# Side-chain changes in a minibinder against ribonuclease H

The target, ribonuclease H from *Thermoanaerobacter* sp.: MSNNIDVVEIYTDGACSGNPGPGGWAAVLLYKGTKKEISGFEENTTNNRMELKAVIEGLKALKRPCKVNLYSDSSYVINAFKEGWLEKWQKNNWLKSDKTPVENQDLWKELLEISKNHQVNWIKVKGHADNEYNNLCDRLATEQIKRNTRQNPKE

The starting binder, 67 residues long: MTEYERLKMALEQLLREAAKIMGQDREAIRRFRRLVRELNRAKTLRELRIVQRMIQFHAQSLVVDTN

The site on the target included the strand residues Leu29, Tyr31, Thr34 and Lys36, with Lys32 and Gly33 in the turn between the strands. Alongside lay the target's helical Ala61, the following loop with Lys63 and Arg64, and an N-terminal stretch bearing Asn4 and Asp6. The binder faced this surface with helix 1, helix 3 and its C-terminal tail.

All structures and binding effects described here were predicted, not measured. Each variant was made from the best design so far, the incumbent, and compared with it.

## 1. Leu14 to Phe

Changing Leu14 to Phe made the binder's predicted binding far worse. Leu14, in helix 1, had rested against target Lys32. The variant could not be placed reliably on the target, so its contacts were unknown, but a rigid aromatic ring may have been too bulky here. Leucine stayed.

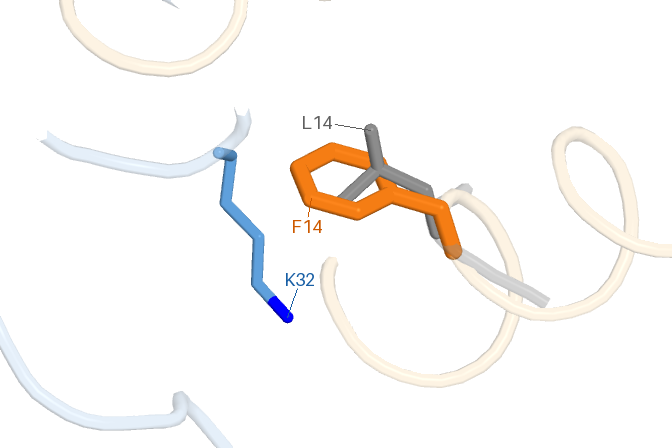
Leu14 to Phe laid onto the incumbent's pose, with the old side chain in gray, the new one in orange and target Lys32 in blue. Here and below, any dashes link polar atoms that lie close in one sampled model; some don't hold up in repeat predictions, and the text doesn't count them.

## 2. Met54 to Pro

Relative to the incumbent, Met54 to Pro was predicted to bind better. Neither residue at this helix 3 position made a lasting contact with the target, so the contacts did not explain the gain. Proline restricts the backbone and usually disrupts helices, which made this a poor basis for a general rule. The variant became the incumbent.

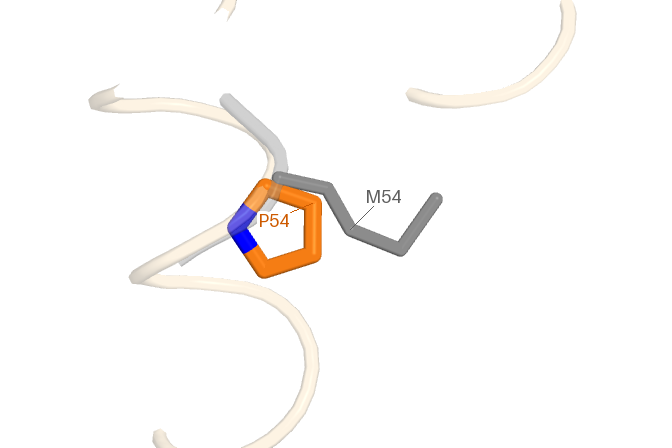
Met54 to Pro, with no target residue near enough to draw.

## 3. Asn67 to Ser

Asn67 to Ser yielded a binder computed to be about equivalent to the incumbent. At the tip of the tail, asparagine had no regular partner, and serine only grazed target Lys36. Exchanging small polar residues at the edge of the interface apparently mattered little, and Asn67 was retained.

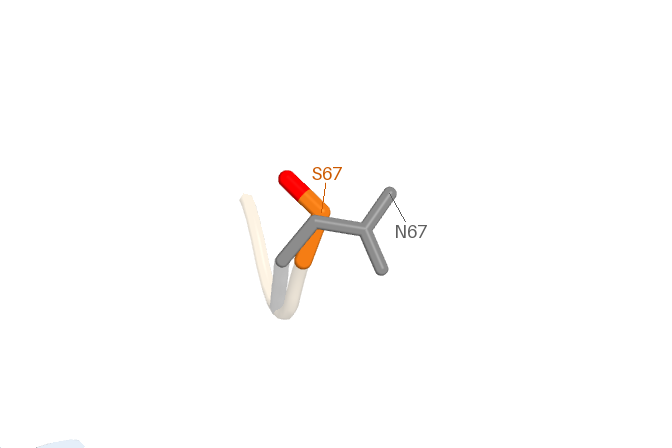
Asn67 to Ser, with no target residue within drawing distance.

## 4. Leu14 to Ile

The prediction for Leu14 to Ile was a neutral change. Isoleucine lay against target Lys32 as leucine had. Lysine has a hydrocarbon stem beneath its charged tip, and either of these equally sized aliphatic residues could plausibly cover it. The change was not adopted here.

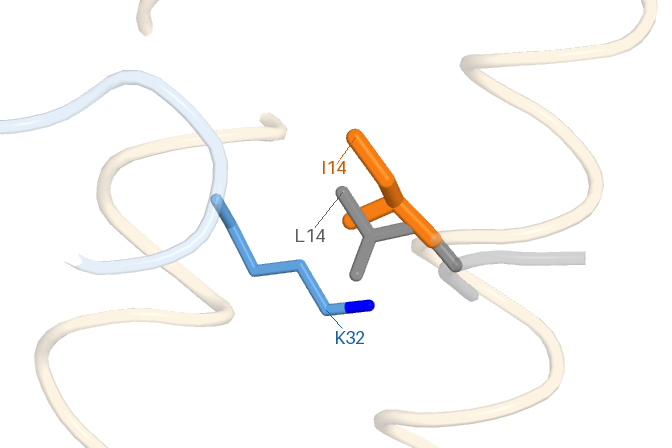
Leu14 to Ile beside target Lys32.

## 5. Leu14 to Ile and Lys20 to Met

With Leu14 to Ile and Lys20 to Met together, modelled affinity improved over the incumbent. Position 14 still met target Lys32, and binder Ala59 now did too. Position 20, also in helix 1, had no consistent target contact before or after.

Because Ile14 alone had been neutral, the gain seemed to require Met20, either by itself or in combination. Removing a positive charge near a site rich in basic residues may have helped, although no direct contact showed this. Both changes were carried forward.

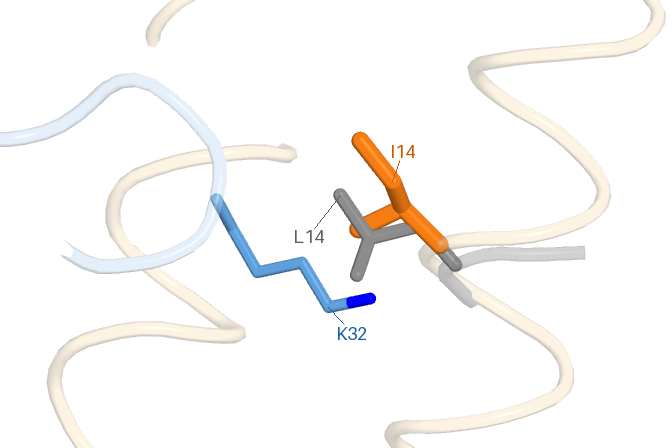
The Leu14 to Ile change of this pair, next to target Lys32.

## 6. Ile21 to Glu

The Ile21 to Glu variant was expected to lose a great deal of affinity. Ile21, in helix 1, had leaned on target Arg64 and made a backbone hydrogen bond to it. Glutamate still touched that arginine and formed a salt bridge, but the backbone bond disappeared. Binder Gln60 also gained contact with target Tyr31 and a hydrogen bond to the backbone of target Thr34.

The added contacts did not make a better design. Perhaps the salt bridge could not repay both the lost bond and the cost of stripping water from a carboxylate. Ile21 stayed.

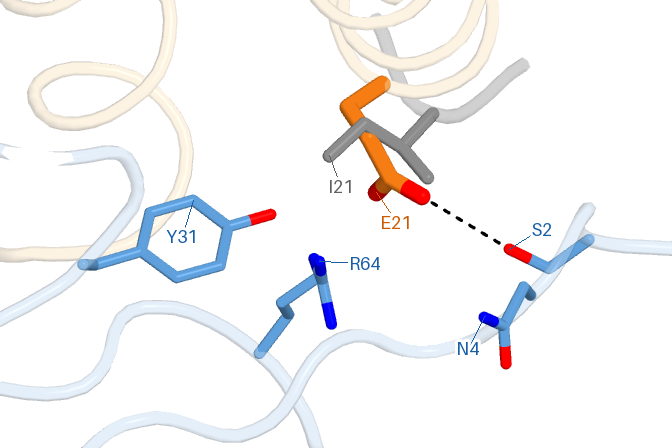
Ile21 to Glu among target Ser2, Asn4, Tyr31 and Arg64.

## 7. Glu17 to His and Ser61 to Ala

Glu17 to His with Ser61 to Ala made little difference to predicted binding. In helix 1, Glu17 had formed a salt bridge with target Lys32 while sitting near the like charge of target Asp6. Histidine gave up the bridge, touched target Asn4 and Asp6, and hydrogen-bonded to the latter. In helix 3, the binder's new Ala61 preserved serine's backbone bond to target Lys63.

Elsewhere, binder Val63 reached target Arg64, while binder Ala59 left target Lys32. Gains and losses may have cancelled, and neither change was kept.

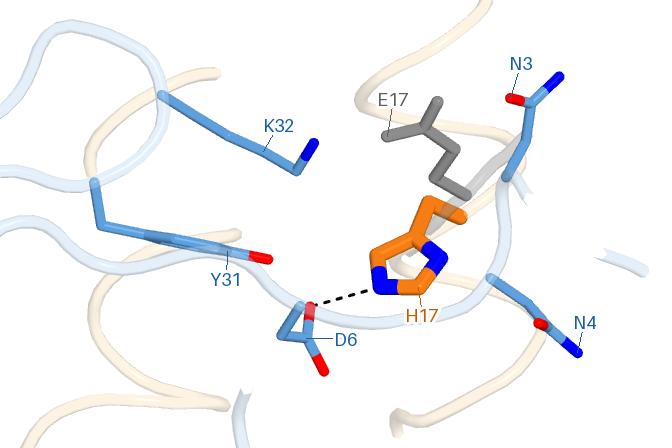
Glu17 to His with target Asn4, Asp6, Tyr31 and Lys32.

## 8. Leu62 to Ile

Compared with the incumbent, the binder with Leu62 to Ile was predicted to bind far worse. Both side chains only brushed target Lys63 and Arg64, so the contacts offered no explanation. Isoleucine branches closer to the backbone and might have disturbed the end of helix 3, where neighboring residues hydrogen-bonded to the target. Leucine remained.

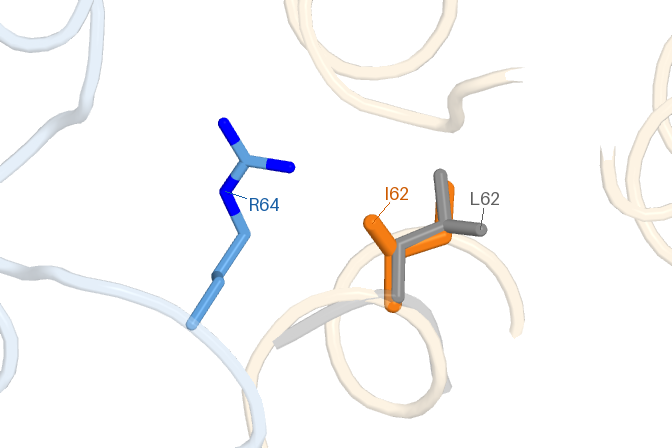
Binder Leu62 to Ile near target Arg64.

## 9. Ile14 to Ser and Phe57 to His

Applied together, Ile14 to Ser and Phe57 to His yielded a much looser binder in the prediction. The small, polar serine lost isoleucine's contact with target Lys32, while histidine in helix 3 met target Thr34 as phenylalanine had. Uncovering the lysine stem was a plausible cause, but neither change was tested alone. Both were discarded.

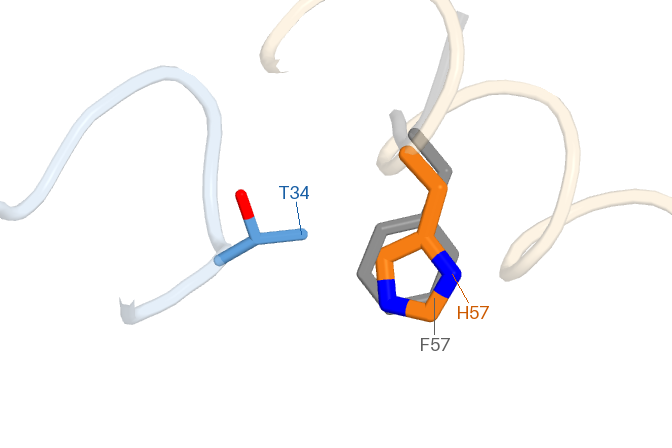
Phe57 to His beside target Thr34.

## 10. Gln60 to Phe

The computed verdict on Gln60 to Phe was an improvement. Gln60, in helix 3, had touched target Thr34 and hydrogen-bonded to it. Phenylalanine gave up that bond but spread across target Tyr31, Thr34 and Lys36. An aromatic ring, a threonine methyl group and a lysine stem can form a nonpolar patch, which probably suited phenylalanine better than an amide.

Binder Gln56 also gained contact with target Lys32. At target Lys36, binder Asp65 added a backbone hydrogen bond while binder Val64 lost contact. This variant became the incumbent.

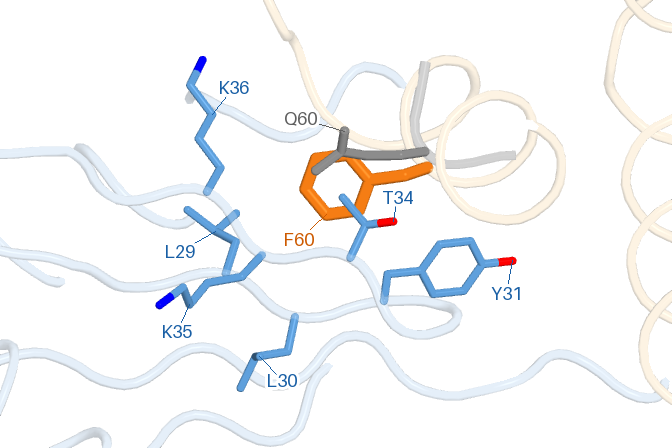
Gln60 to Phe with nearby target residues, including Tyr31, Thr34 and Lys36.

## 11. Val63 to Tyr

With Val63 to Tyr, modelled affinity declined relative to the incumbent. At the end of helix 3, Val63 had nestled against target Tyr31 and shared a backbone-to-backbone hydrogen bond with target Lys63. Tyrosine kept both, reached target Asp6, Arg64 and Cys66, and hydrogen-bonded to Asp6.

However, binder Ile21, Gln56 and Asp65 lost their packing against target Arg64, Gly33 and Ala61, respectively. The larger ring seemed to win its contacts at the expense of the surrounding fit. Valine stayed.

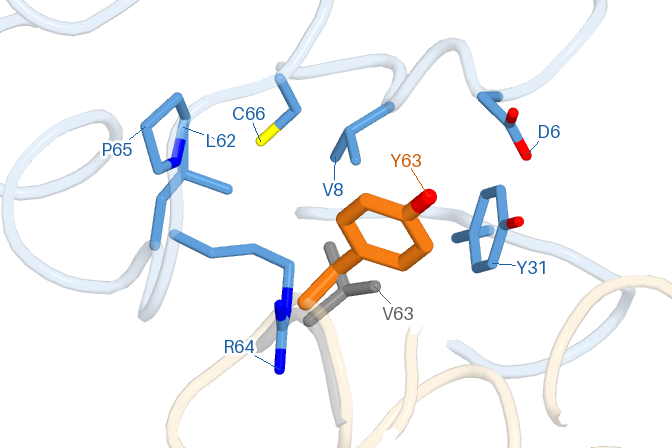
Val63 to Tyr among target Asp6, Tyr31, Arg64 and Cys66.

## 12. Gln56 to Asp

The Gln56 to Asp variant was predicted to lose affinity. From helix 3, glutamine had covered both Lys32 and Gly33 of the target's turn. Aspartate reached only Lys32 and made no salt bridge with it. Its shorter reach and weaker preference for helices could both have contributed. Gln56 was retained.

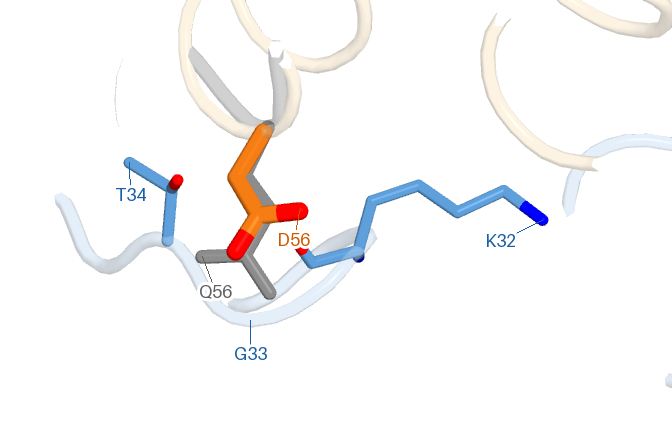
Gln56 to Asp facing target Lys32, Gly33 and Thr34.

## 13. Ala59 to Ser and Phe60 to His

Ala59 to Ser with Phe60 to His made computed binding far worse. Ala59 had touched target Lys32, and Phe60 had spanned target Tyr31, Thr34 and Lys36. No dependable bound arrangement emerged for the variant. Both changes added polarity to this face of helix 3 and may have weakened its nonpolar packing, but their effects could not be separated. Neither was kept.

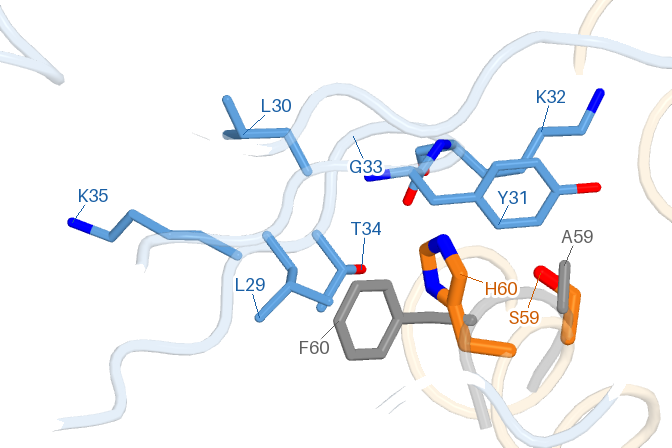
Ala59 to Ser and Phe60 to His laid onto the incumbent's pose, beside target residues Leu29 through Lys35.

## 14. Phe57 to Val and Leu62 to His

Against the incumbent, the binder with Phe57 to Val and Leu62 to His was expected to bind much less well. Position 57 still skimmed target Thr34, and position 62 kept the backbone hydrogen bond to target Arg64 that the incumbent now made. Only binder Ala59's contact with target Lys32 was lost, which hardly explained so large a drop.

As in variant 8, replacing the binder's Leu62 went with a poor result, though Val57 could also have been responsible here. The incumbent stood.

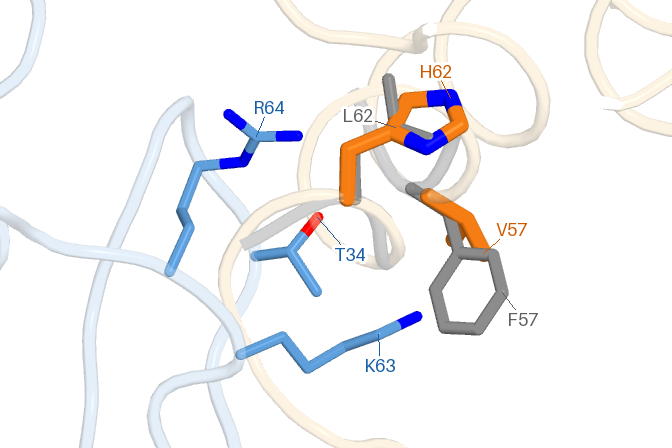
Binder Phe57 to Val and Leu62 to His with target Thr34, Lys63 and Arg64.

## 15. Ile21 to Met

Ile21 to Met yielded a binder predicted to match the incumbent closely. Methionine preserved both the packing against target Arg64 and the backbone hydrogen bond to it. Taken with the glutamate variant, this suggested that nonpolar character mattered more here than exact shape. Ile21 remained.

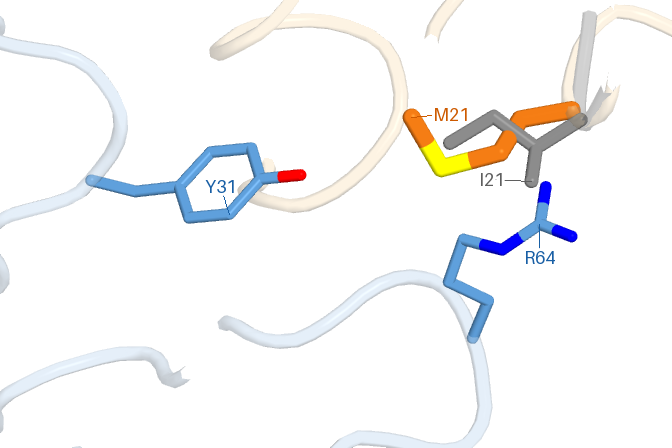
Ile21 to Met beside target Tyr31 and Arg64.

## 16. Ser61 to Glu

Ser61 to Glu came out as a neutral change in the prediction. The hydrogen bond to target Lys63 came from the binder's backbone and survived, as it had with alanine. That probably explained the tolerance for different side chains. Serine was kept.

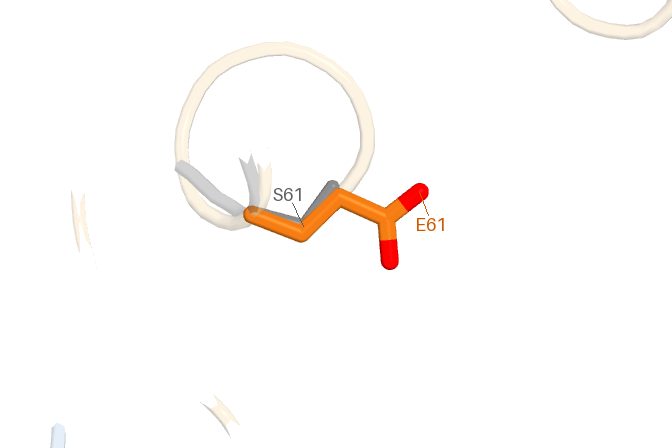
Ser61 to Glu, with no target residue close enough to show.

## 17. Val63 to Glu

For Val63 to Glu, computed affinity fell far below the incumbent's. Valine had sat against target Tyr31 with its backbone bonded to target Lys63, whereas the variant's position on the target was too uncertain to assign contacts. A carboxylate may have been poorly accommodated in this partly nonpolar spot, especially with target Asp6 nearby. The change was dropped.

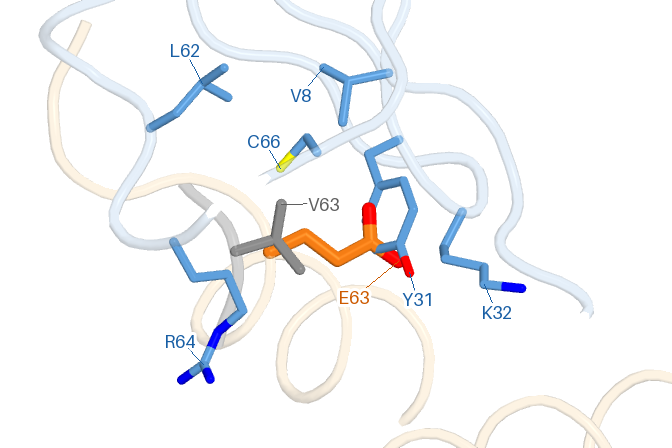
Val63 to Glu laid onto the incumbent's pose, among target Val8, Tyr31, Leu62, Arg64 and Cys66.

## 18. Met20 to His and Asn67 to Ala

The variant combining Met20 to His and Asn67 to Ala was expected to keep roughly the incumbent's affinity. Met20 had made only glancing contact with target Ser2, and histidine found no regular partner. Position 67 grazed target Lys36 either way. Both positions appeared peripheral, and mostly uncharged histidine would fit the idea that losing Lys20 had mattered more than gaining methionine. Neither change was adopted.

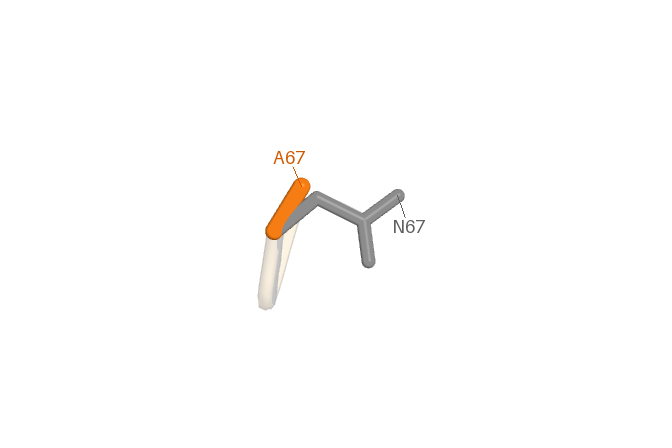
Asn67 to Ala, with no target residue near enough to appear.

## The final design and what the target wants

The best design overall was variant 10, which carried Leu14 to Ile, Lys20 to Met, Met54 to Pro and Gln60 to Phe. It was predicted to bind far better than the start, and its interface was modelled with confidence.

Its sequence: MTEYERLKMALEQILREAAMIMGQDREAIRRFRRLVRELNRAKTLRELRIVQRPIQFHAFSLVVDTN

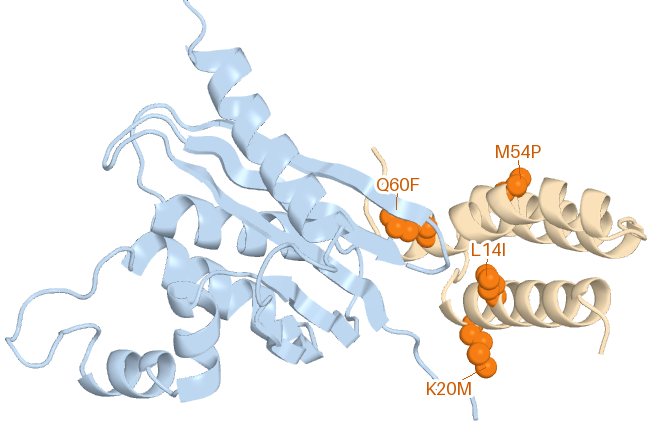
The final complex, with the target in pale blue, the binder in pale orange and side chains that differ from the start as orange spheres.

The predictions favored well-fitted nonpolar side chains, even against charged target residues. On helix 1, that meant leucine or isoleucine at 14 against target Lys32, and isoleucine or methionine at 21 against target Arg64. On helix 3, it meant phenylalanine at 60 across target Tyr31, Thr34 and Lys36, and a compact valine at 63 against target Tyr31. Binder Gln56 and Ala59 covered the target's turn.

Backbone hydrogen bonds from binder positions 61, 62, 63 and 65 completed the interface, reaching target Lys36, Ala61, Lys63 and Arg64. The predictions also favored the binder's Pro54 and Leu62, and probably an uncharged residue at 20, for reasons the contacts left open. Binder positions 17, 61 and 67 tolerated the substitutions tried.

The changes to avoid, by these predictions, were aromatic bulk at 14 or 63, glutamate at 21 or 63, aspartate at 56 and isoleucine at 62. Paired polar replacements at 14 and 57, or at 59 and 60, were also strongly disfavored. Despite the site's lysines and arginine, no added negative charge improved predicted binding.